Substitutions in an antibody Fv modelled against a deazaflavin-dependent nitroreductase

The target was the deazaflavin-dependent nitroreductase from Actinomycetes: MTDPRLSIRPPEWLKDVNAQIMSDPESSAAVLTVVGRRSGTPRRTPVTLYETEGSRYLVGGFPGADWVRNVRAAETAELSVAGTEERIRLVELDAASAEPILRAWPEVTPDGVAIMRDAGVIPDVTPDSLAAVAGLCPVFRVESA

The starting Fv, numbered sequentially along each chain, was: VH: EVQLVESGGGLVQPGGSLRLSCAASGFTIRNYNIHWVRQAPGKGLEWVGLIRTARGKAIYDPKFQDRATISADNSKNTAYLQMNSLRAEDTAVYYCAREFLFYLPYWGQGTLVTVSS VL: DIQMTQSPSSLSASVGDRVTITCRASRDVSIFLNWYQQKPGKAPKVLIYYTDRLYEGVPSRFSGSGSGTDYTLTISSLQPEDFATYYCLQTKNTPLTFGQGTKVEIK

Predicted complex (target, then binder):
Amino acid sequence: MTDPRLSIRPPEWLKDVNAQIMSDPESSAAVLTVVGRRSGTPRRTPVTLYETEGSRYLVGGFPGADWVRNVRAAETAELSVAGTEERIRLVELDAASAEPILRAWPEVTPDGVAIMRDAGVIPDVTPDSLAAVAGLCPVFRVESA
Amino acid sequence: EVQLVESGGGLVQPGGSLRLSCAASGFTIRNYNIHWVRQAPGKGLEWVGLIRTARGKAIYDPKFQDRATISADNSKNTAYLQMNSLRAEDTAVYYCAREFLFYLPYWGQGTLVTVSS
Amino acid sequence: DIQMTQSPSSLSASVGDRVTITCRASRDVSIFLNWYQQKPGKAPKVLIYYTDRLYEGVPSRFSGSGSGTDYTLTISSLQPEDFATYYCLQTKNTPLTFGQGTKVEIK
């Protein structure tokens, strides 16, 4: 039985927010660039970068997001943070390894998890609710390529 | 929980300077834009500027650009507003606020600066 | 710079009234129009972001609408705790600019 949340996409209004971020090269947002799996052209998406214990992580809070699908099809991507660009490889974690990163997500981005709740990905913004979507919301470890 | 606390207000003579602090807790300021907003007694809200803490880059309303400096010390988790050449019209409550994706959900309590001859 | 013209500058209303406050931008601000409530001696609190999204914990009697240059905050049934000053803020372009405020008072 396929979980219907696997097709949940970012809200349409996030397109305008993303466009605003892209219009400002001085933005504080981390920006992921990955080749579109169908178009073959670069696709840029602001992402939340979480660094803990010497490792860096990205979370796909909306399982149906294009960047999540594109990352799974791509071998490498580009990550831009504060004007520094890095070629990276994203390694998708299994559910057990993803669980502690998701559990921390409400503390990492309180506003981001509220958007996930409003979209129907999680029922509330508690650490337990985020941990429960391990295996649904992918977690990627960021490695230098 | 996200908190911002302003300090450094008080009485200042015309022509003097102010240096306000915005101490953050519950988050690391390096990852966020921090804004300064002021409000003169009985008046509306007025944006002063922001600091992009990741790069240390500040943006100002042009009316303050030649006498204001907004900075951050990421090791102290604190942002600052320095203003020089103060006038009576600079009397205001000064707030700091943390941005999230082009809106300001978290504000400090404000600190009052009085510029009096 | 984008100018925000907020109206009315003040209004008197009774508990239970429907209240409408408008902001007009001098240029298109897309979704980047936000609404704040401020009570005397307190910092502003965000009510609505991205034109029509209710912030966490804000009562559903508050709503926002608009696009382009014309934006509206509506309180469907005014409550005693809603007597305050309301500000719009555009965040499309720096410098960020507030409307001049609307004071909502008890009739």

No binding was measured, and every structure and outcome described here is a computed prediction.

The first mutant carried aspartate in place of heavy Asn33, in CDR-H1, and predicted affinity was essentially unchanged. Both side chains hydrogen-bonded to target Ser28. They are nearly the same shape and either can accept a bond from a hydroxyl, which probably explains the tie. The starting design remained the parent sequence.

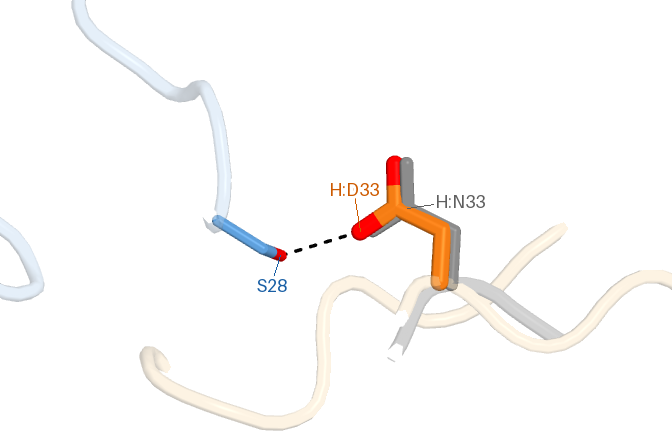
Aspartate in place of heavy Asn33 beside target Ser28, with the old side chain gray, the new one orange and the target blue. In every panel, a dashed line is a polar contact in that particular model; the text goes by what most predictions agree on, which may be fewer bonds.

Asparagine in place of heavy Ala54, in CDR-H2, increased predicted affinity. The alanine had grazed target Ser28 and Ala82, and the asparagine only grazed Ser28, so the contacts did not account for the gain. This mutant became the parent sequence.

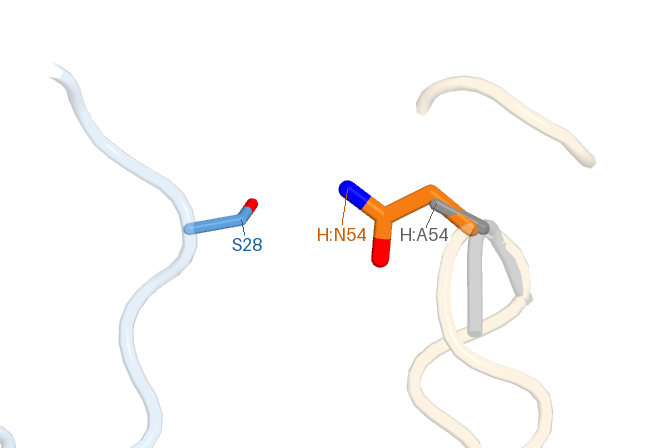
Asparagine in place of heavy Ala54 near target Ser28, with the old binder laid onto the new pose.

Arginine in place of heavy Phe100 and alanine in place of heavy Leu101, both in CDR-H3, came with tyrosine in place of light Phe32, in CDR-L1. Predicted affinity decreased sharply. Arg100 formed a salt bridge with target Asp111 but lost the phenylalanine's packing on Ile115, and Ala101 only brushed target Val17, where the leucine had packed. Tyr32 kept the ring's contacts with target Val17 and Gln20 and bonded to the Asp16 backbone. The pose shifted, adding heavy-chain contacts while light Ile31 left target Asp16 and light Lys92 lost a bond to Gln20. New polar bonds apparently could not offset the disturbed fit, though no one substitution could be blamed.

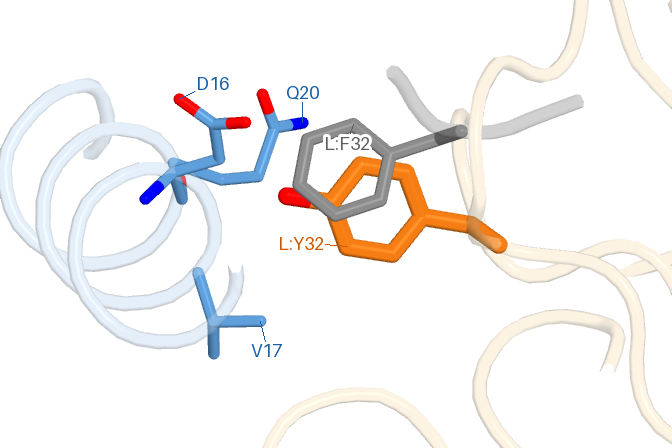
Tyrosine in place of light Phe32, with target Asp16, Val17 and Gln20.

Leucine in place of light Phe32, together with glycine in place of light Tyr50 in CDR-L2, also produced a large decrease in predicted affinity. In the parent sequence these rings lay along a target helix, Phe32 on Val17 and Gln20, and Tyr50 on Trp13 and Val17. The mutant could not be placed reliably on the target, plausibly because so much of the surface covering that helix had gone.

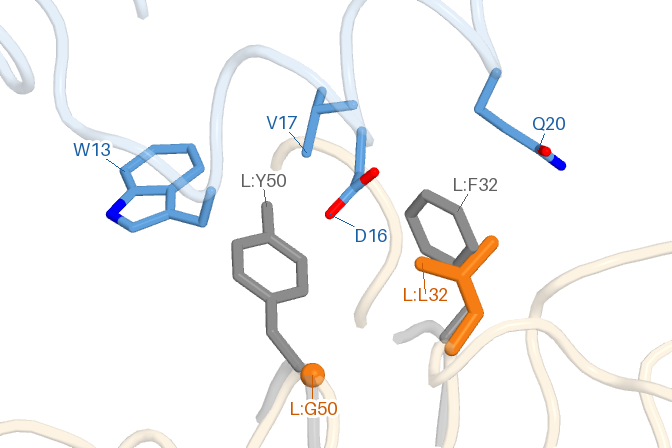
Leucine in place of light Phe32 and glycine in place of light Tyr50, laid onto the parent's pose beside target Trp13, Asp16, Val17 and Gln20.

Aspartate in place of heavy Asn33 returned alongside lysine in place of heavy Arg52, in CDR-H2, and predicted affinity increased. Asp33 hydrogen-bonded to target Ser28, whereas Asn33 had no steady contact in this parent. Lys52 gave up the arginine's salt bridge to target Asp24 and rested lightly against that loop. Around it, heavy Asn54 and Arg55 bonded to the backbone of target Ser28 and Pro25, respectively, and heavy Lys57 packed on Glu26. The pair may have let CDR-H2 settle more closely, although the lysine was never tried alone. Both substitutions were kept.

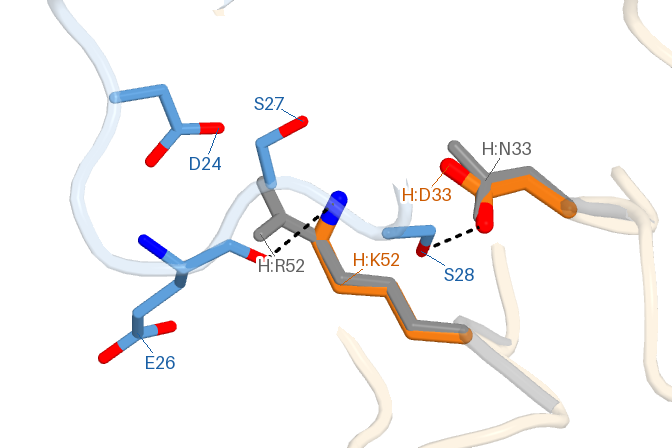
Lysine in place of heavy Arg52 and aspartate in place of heavy Asn33 near target Asp24, Glu26, Ser27 and Ser28, with the old binder laid onto the new pose.

With leucine in place of heavy Phe100, tyrosine in place of heavy Phe102 and aspartate in place of light Arg53, predicted affinity decreased steeply. Phe100 had packed on target Asp111 and Ile115, Phe102 on Val17, Gln20 and Ile21, and Arg53, in CDR-L2, on Trp13. No trustworthy pose emerged. Burying a hydroxyl at 102 or bringing another acid toward an acidic target could each be costly, but the effects could not be separated.

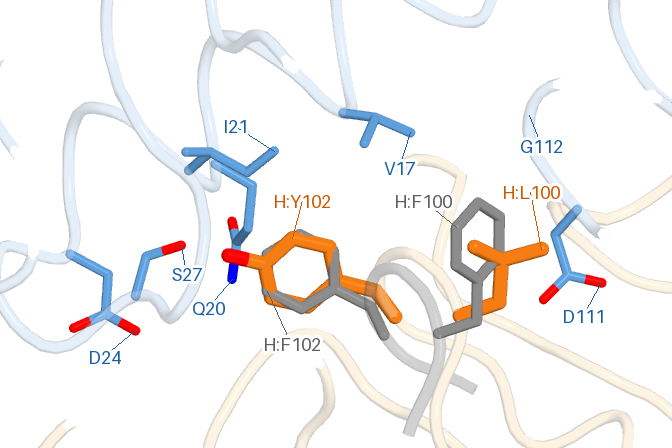
Tyrosine in place of heavy Phe102 and leucine in place of heavy Phe100, with target residues including Val17, Gln20, Ile21 and Asp111.

Valine in place of heavy Phe100, on its own, left predicted affinity about level. The valine still packed on target Asp111 but no longer reached Ile115, while heavy Lys52 gained a salt bridge to target Asp24. The ring thus seemed dispensable. The parent sequence was retained.

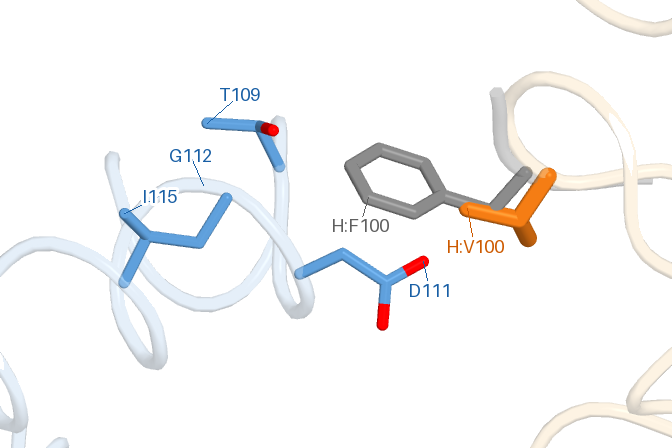
Valine in place of heavy Phe100, with target Thr109, Asp111, Gly112 and Ile115.

Histidine in place of light Glu56, in CDR-L2, made no appreciable difference to predicted affinity. The glutamate's salt bridge with target Arg117 gave way to a hydrogen bond and packing against the same arginine, apparently an even exchange. Glu56 stayed.

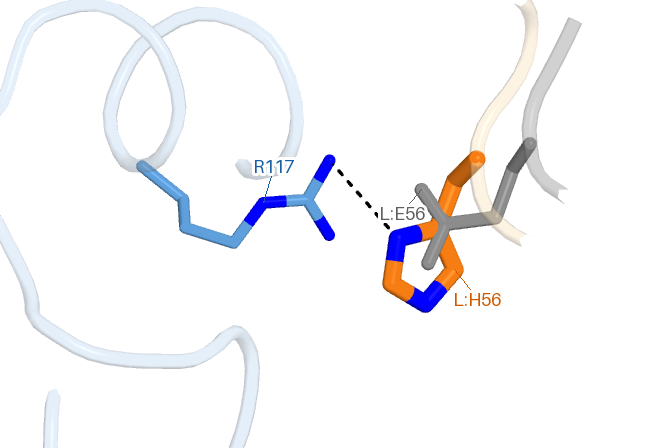
Histidine in place of light Glu56, beside target Arg117.

Arginine in place of heavy Leu101, paired with tryptophan in place of light Arg53, likewise held predicted affinity steady. Arg101 lost the leucine's packing on target Val17 and only skimmed Ile21, Pro46, Val47 and Thr48. Trp53 kept the contact with target Trp13 and extended it to Asp118. A loss and a gain may have cancelled, or both positions may simply be tolerant. Neither substitution was adopted.

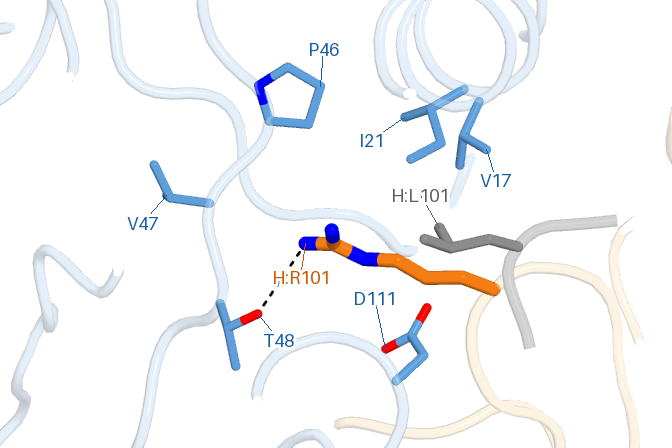
Arginine in place of heavy Leu101, with target residues including Val17, Ile21, Pro46, Val47 and Thr48.

Another mutant combined lysine in place of heavy Arg30, valine in place of heavy Phe100 and proline in place of heavy Leu101. Predicted affinity increased. Position 30, in CDR-H1, had no steady target contact with either side chain. Val100 packed on target Asp111, Pro101 traded the packing on Val17 for a light touch on Ile21, and heavy Lys52 again paired with target Asp24. Since the valine alone had been neutral, the gain probably needed at least one of the other substitutions. Proline might steady CDR-H3 by restricting its backbone, but the contacts offered no clear explanation. All three entered the parent sequence.

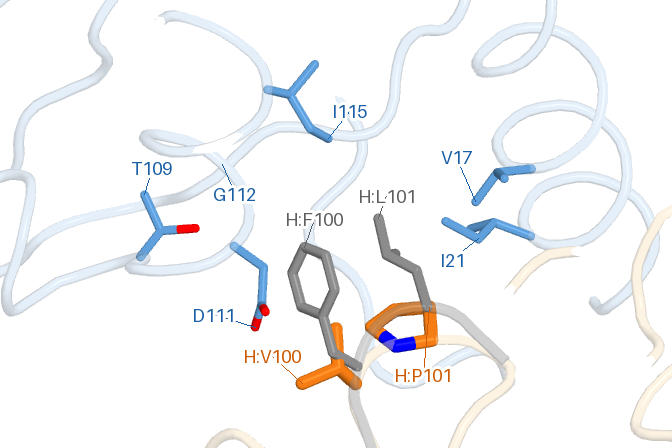
Valine in place of heavy Phe100 and proline in place of heavy Leu101, with target residues including Val17, Ile21, Asp111 and Ile115.

Valine in place of heavy Thr53, in CDR-H2, brought an increase in predicted affinity. Neither residue made a lasting contact with the target, but nearby heavy Arg55 gained a hydrogen bond to the backbone of target Ser27. Exchanging a hydroxyl for a methyl group presumably acted indirectly, by adjusting the loop. The valine was carried forward.

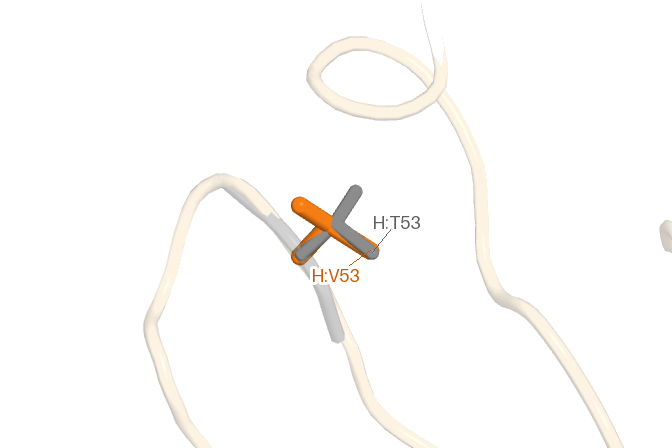
Valine in place of heavy Thr53, with no target residue close enough to be drawn.

When glutamine was put in place of heavy Asn54, predicted affinity decreased. By now the asparagine was bonding to the backbone of target Ser28 and packing on Ser28 and Ala82, and the glutamine kept only the Ala82 contact. Heavy Arg55 also lost its bond to the target Glu26 backbone, and heavy Tyr103 its bond to Asp111. One extra methylene seemed to carry the amide out of position.

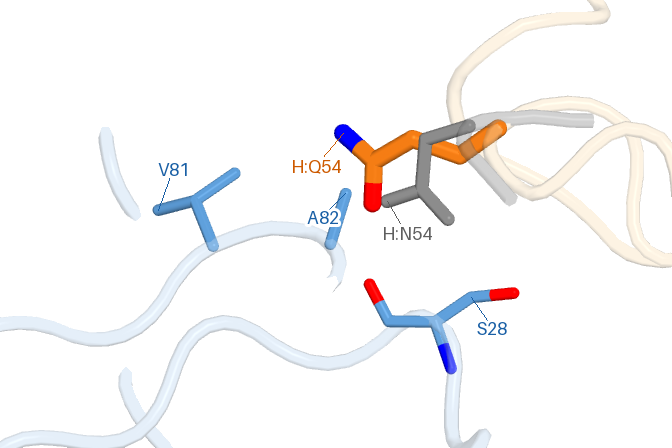
Glutamine in place of heavy Asn54, with target Ser28, Val81 and Ala82.

Leucine in place of light Phe32, this time alone, decreased predicted affinity. The leucine packed on target Gln20 but missed Val17, suggesting that the breadth of the ring was needed to span both residues, about a helical turn apart.

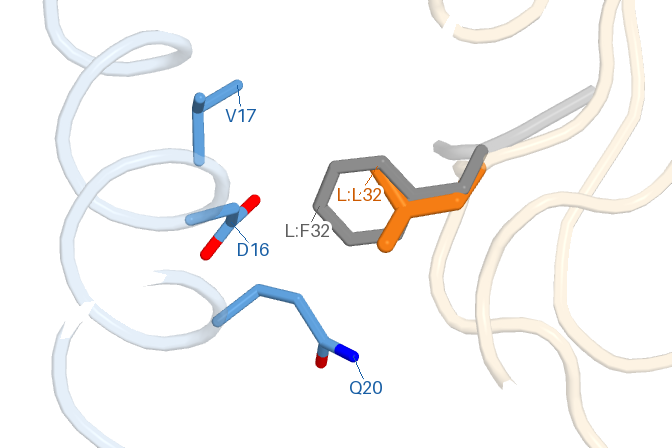
Leucine in place of light Phe32, with target Asp16, Val17 and Gln20.

Arginine in place of heavy Lys57, in CDR-H2, and histidine in place of light Lys92, in CDR-L3, together left predicted affinity much as it was. Arg57 preserved the salt bridge with target Glu26 and added packing. His92 kept its backbone bond to target Gln20 and added a side-chain bond, and the light Thr91 backbone also engaged Gln20. These additions may have been too exposed to repay the water they displaced. The parent sequence stood.

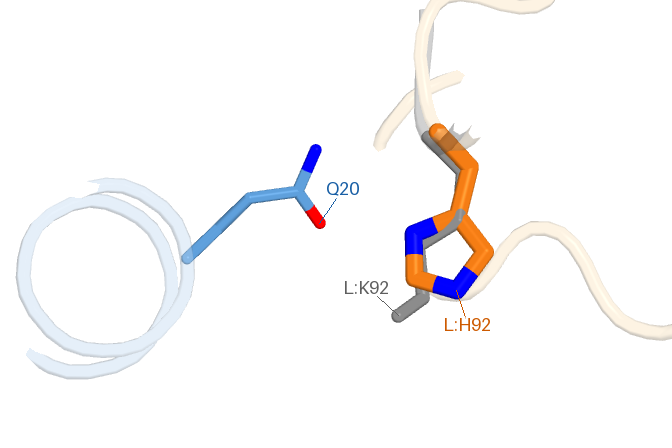
Histidine in place of light Lys92, beside target Gln20.

Phenylalanine in place of heavy Asn54 caused a large decrease in predicted affinity. The ring packed on target Ser28, Val81 and Ala82 but could not bond to the Ser28 backbone. Heavy Asp33 lost its own bond to Ser28, and the salt bridge with target Glu26 passed from heavy Lys57 to Arg55. As with glutamine, a bigger residue appeared to upset the surrounding polar network.

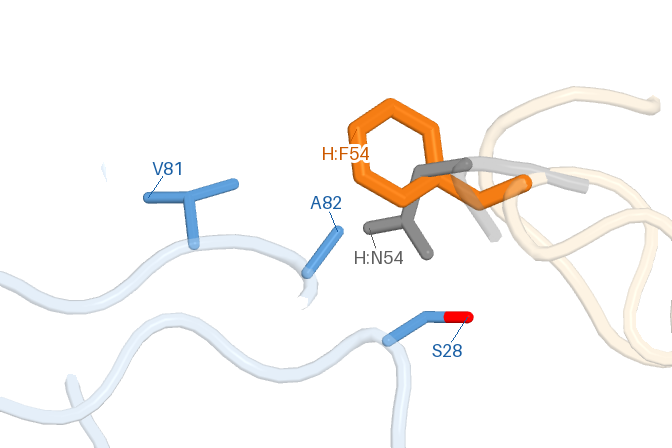
Phenylalanine in place of heavy Asn54, with target Ser28, Val81 and Ala82.

Tyrosine in place of heavy Lys52 also decreased predicted affinity greatly. The salt bridge with target Asp24 became a neutral hydrogen bond, although the ring packed on Glu26 and Ser28 and heavy Arg55 gained a salt bridge to Glu26. This acidic loop seemed to prefer a flexible, positive side chain to a rigid ring, so Lys52 remained.

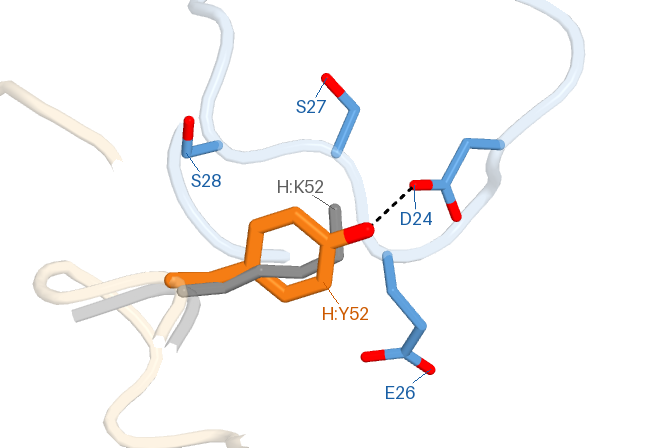
Tyrosine in place of heavy Lys52, with target Asp24, Glu26, Ser27 and Ser28.

The best design overall was the mutant that introduced heavy Val53. It carried heavy Lys30, Asp33, Lys52, Val53, Asn54, Val100 and Pro101 with an unchanged light chain. Its interface was confidently modelled, and its predicted affinity was far above that of the starting design.

Its sequence was: VH: EVQLVESGGGLVQPGGSLRLSCAASGFTIKNYDIHWVRQAPGKGLEWVGLIKVNRGKAIYDPKFQDRATISADNSKNTAYLQMNSLRAEDTAVYYCAREVPFYLPYWGQGTLVTVSS VL: DIQMTQSPSSLSASVGDRVTITCRASRDVSIFLNWYQQKPGKAPKVLIYYTDRLYEGVPSRFSGSGSGTDYTLTISSLQPEDFATYYCLQTKNTPLTFGQGTKVEIK

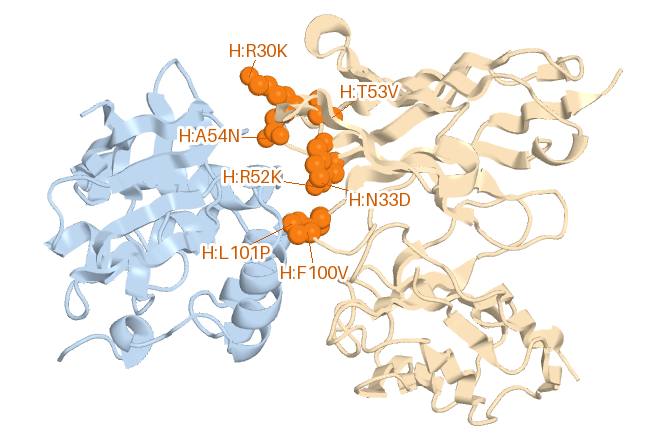
The final complex, with the target pale blue, the binder pale orange and side chains that differ from the start as orange spheres.

Against the target loop from Asp24 to Ser28, the predictions favored a closely fitted polar surface. Positive side chains at heavy 52 and 57 met target Asp24 and Glu26, heavy Arg55 bonded to the loop's backbone, and short heavy Asp33 and Asn54 held target Ser28, with heavy Val53 helping indirectly. Against the helix bearing target Trp13, Val17, Gln20 and Ile21, they favored retaining aromatic rings, most clearly light Phe32, and probably light Tyr50 and heavy Phe102, which were changed only in combinations.

Compact valine and proline sufficed at heavy 100 and 101, with heavy Tyr103 bonding to target Asp111, while light 53, 56 and 92 seemed to allow some variety. The predictions argued against a residue larger than asparagine at heavy 54, tyrosine in place of the positive charge at heavy 52, and shrinking the rings over the helix. Extra contacts alone did not reliably increase predicted affinity.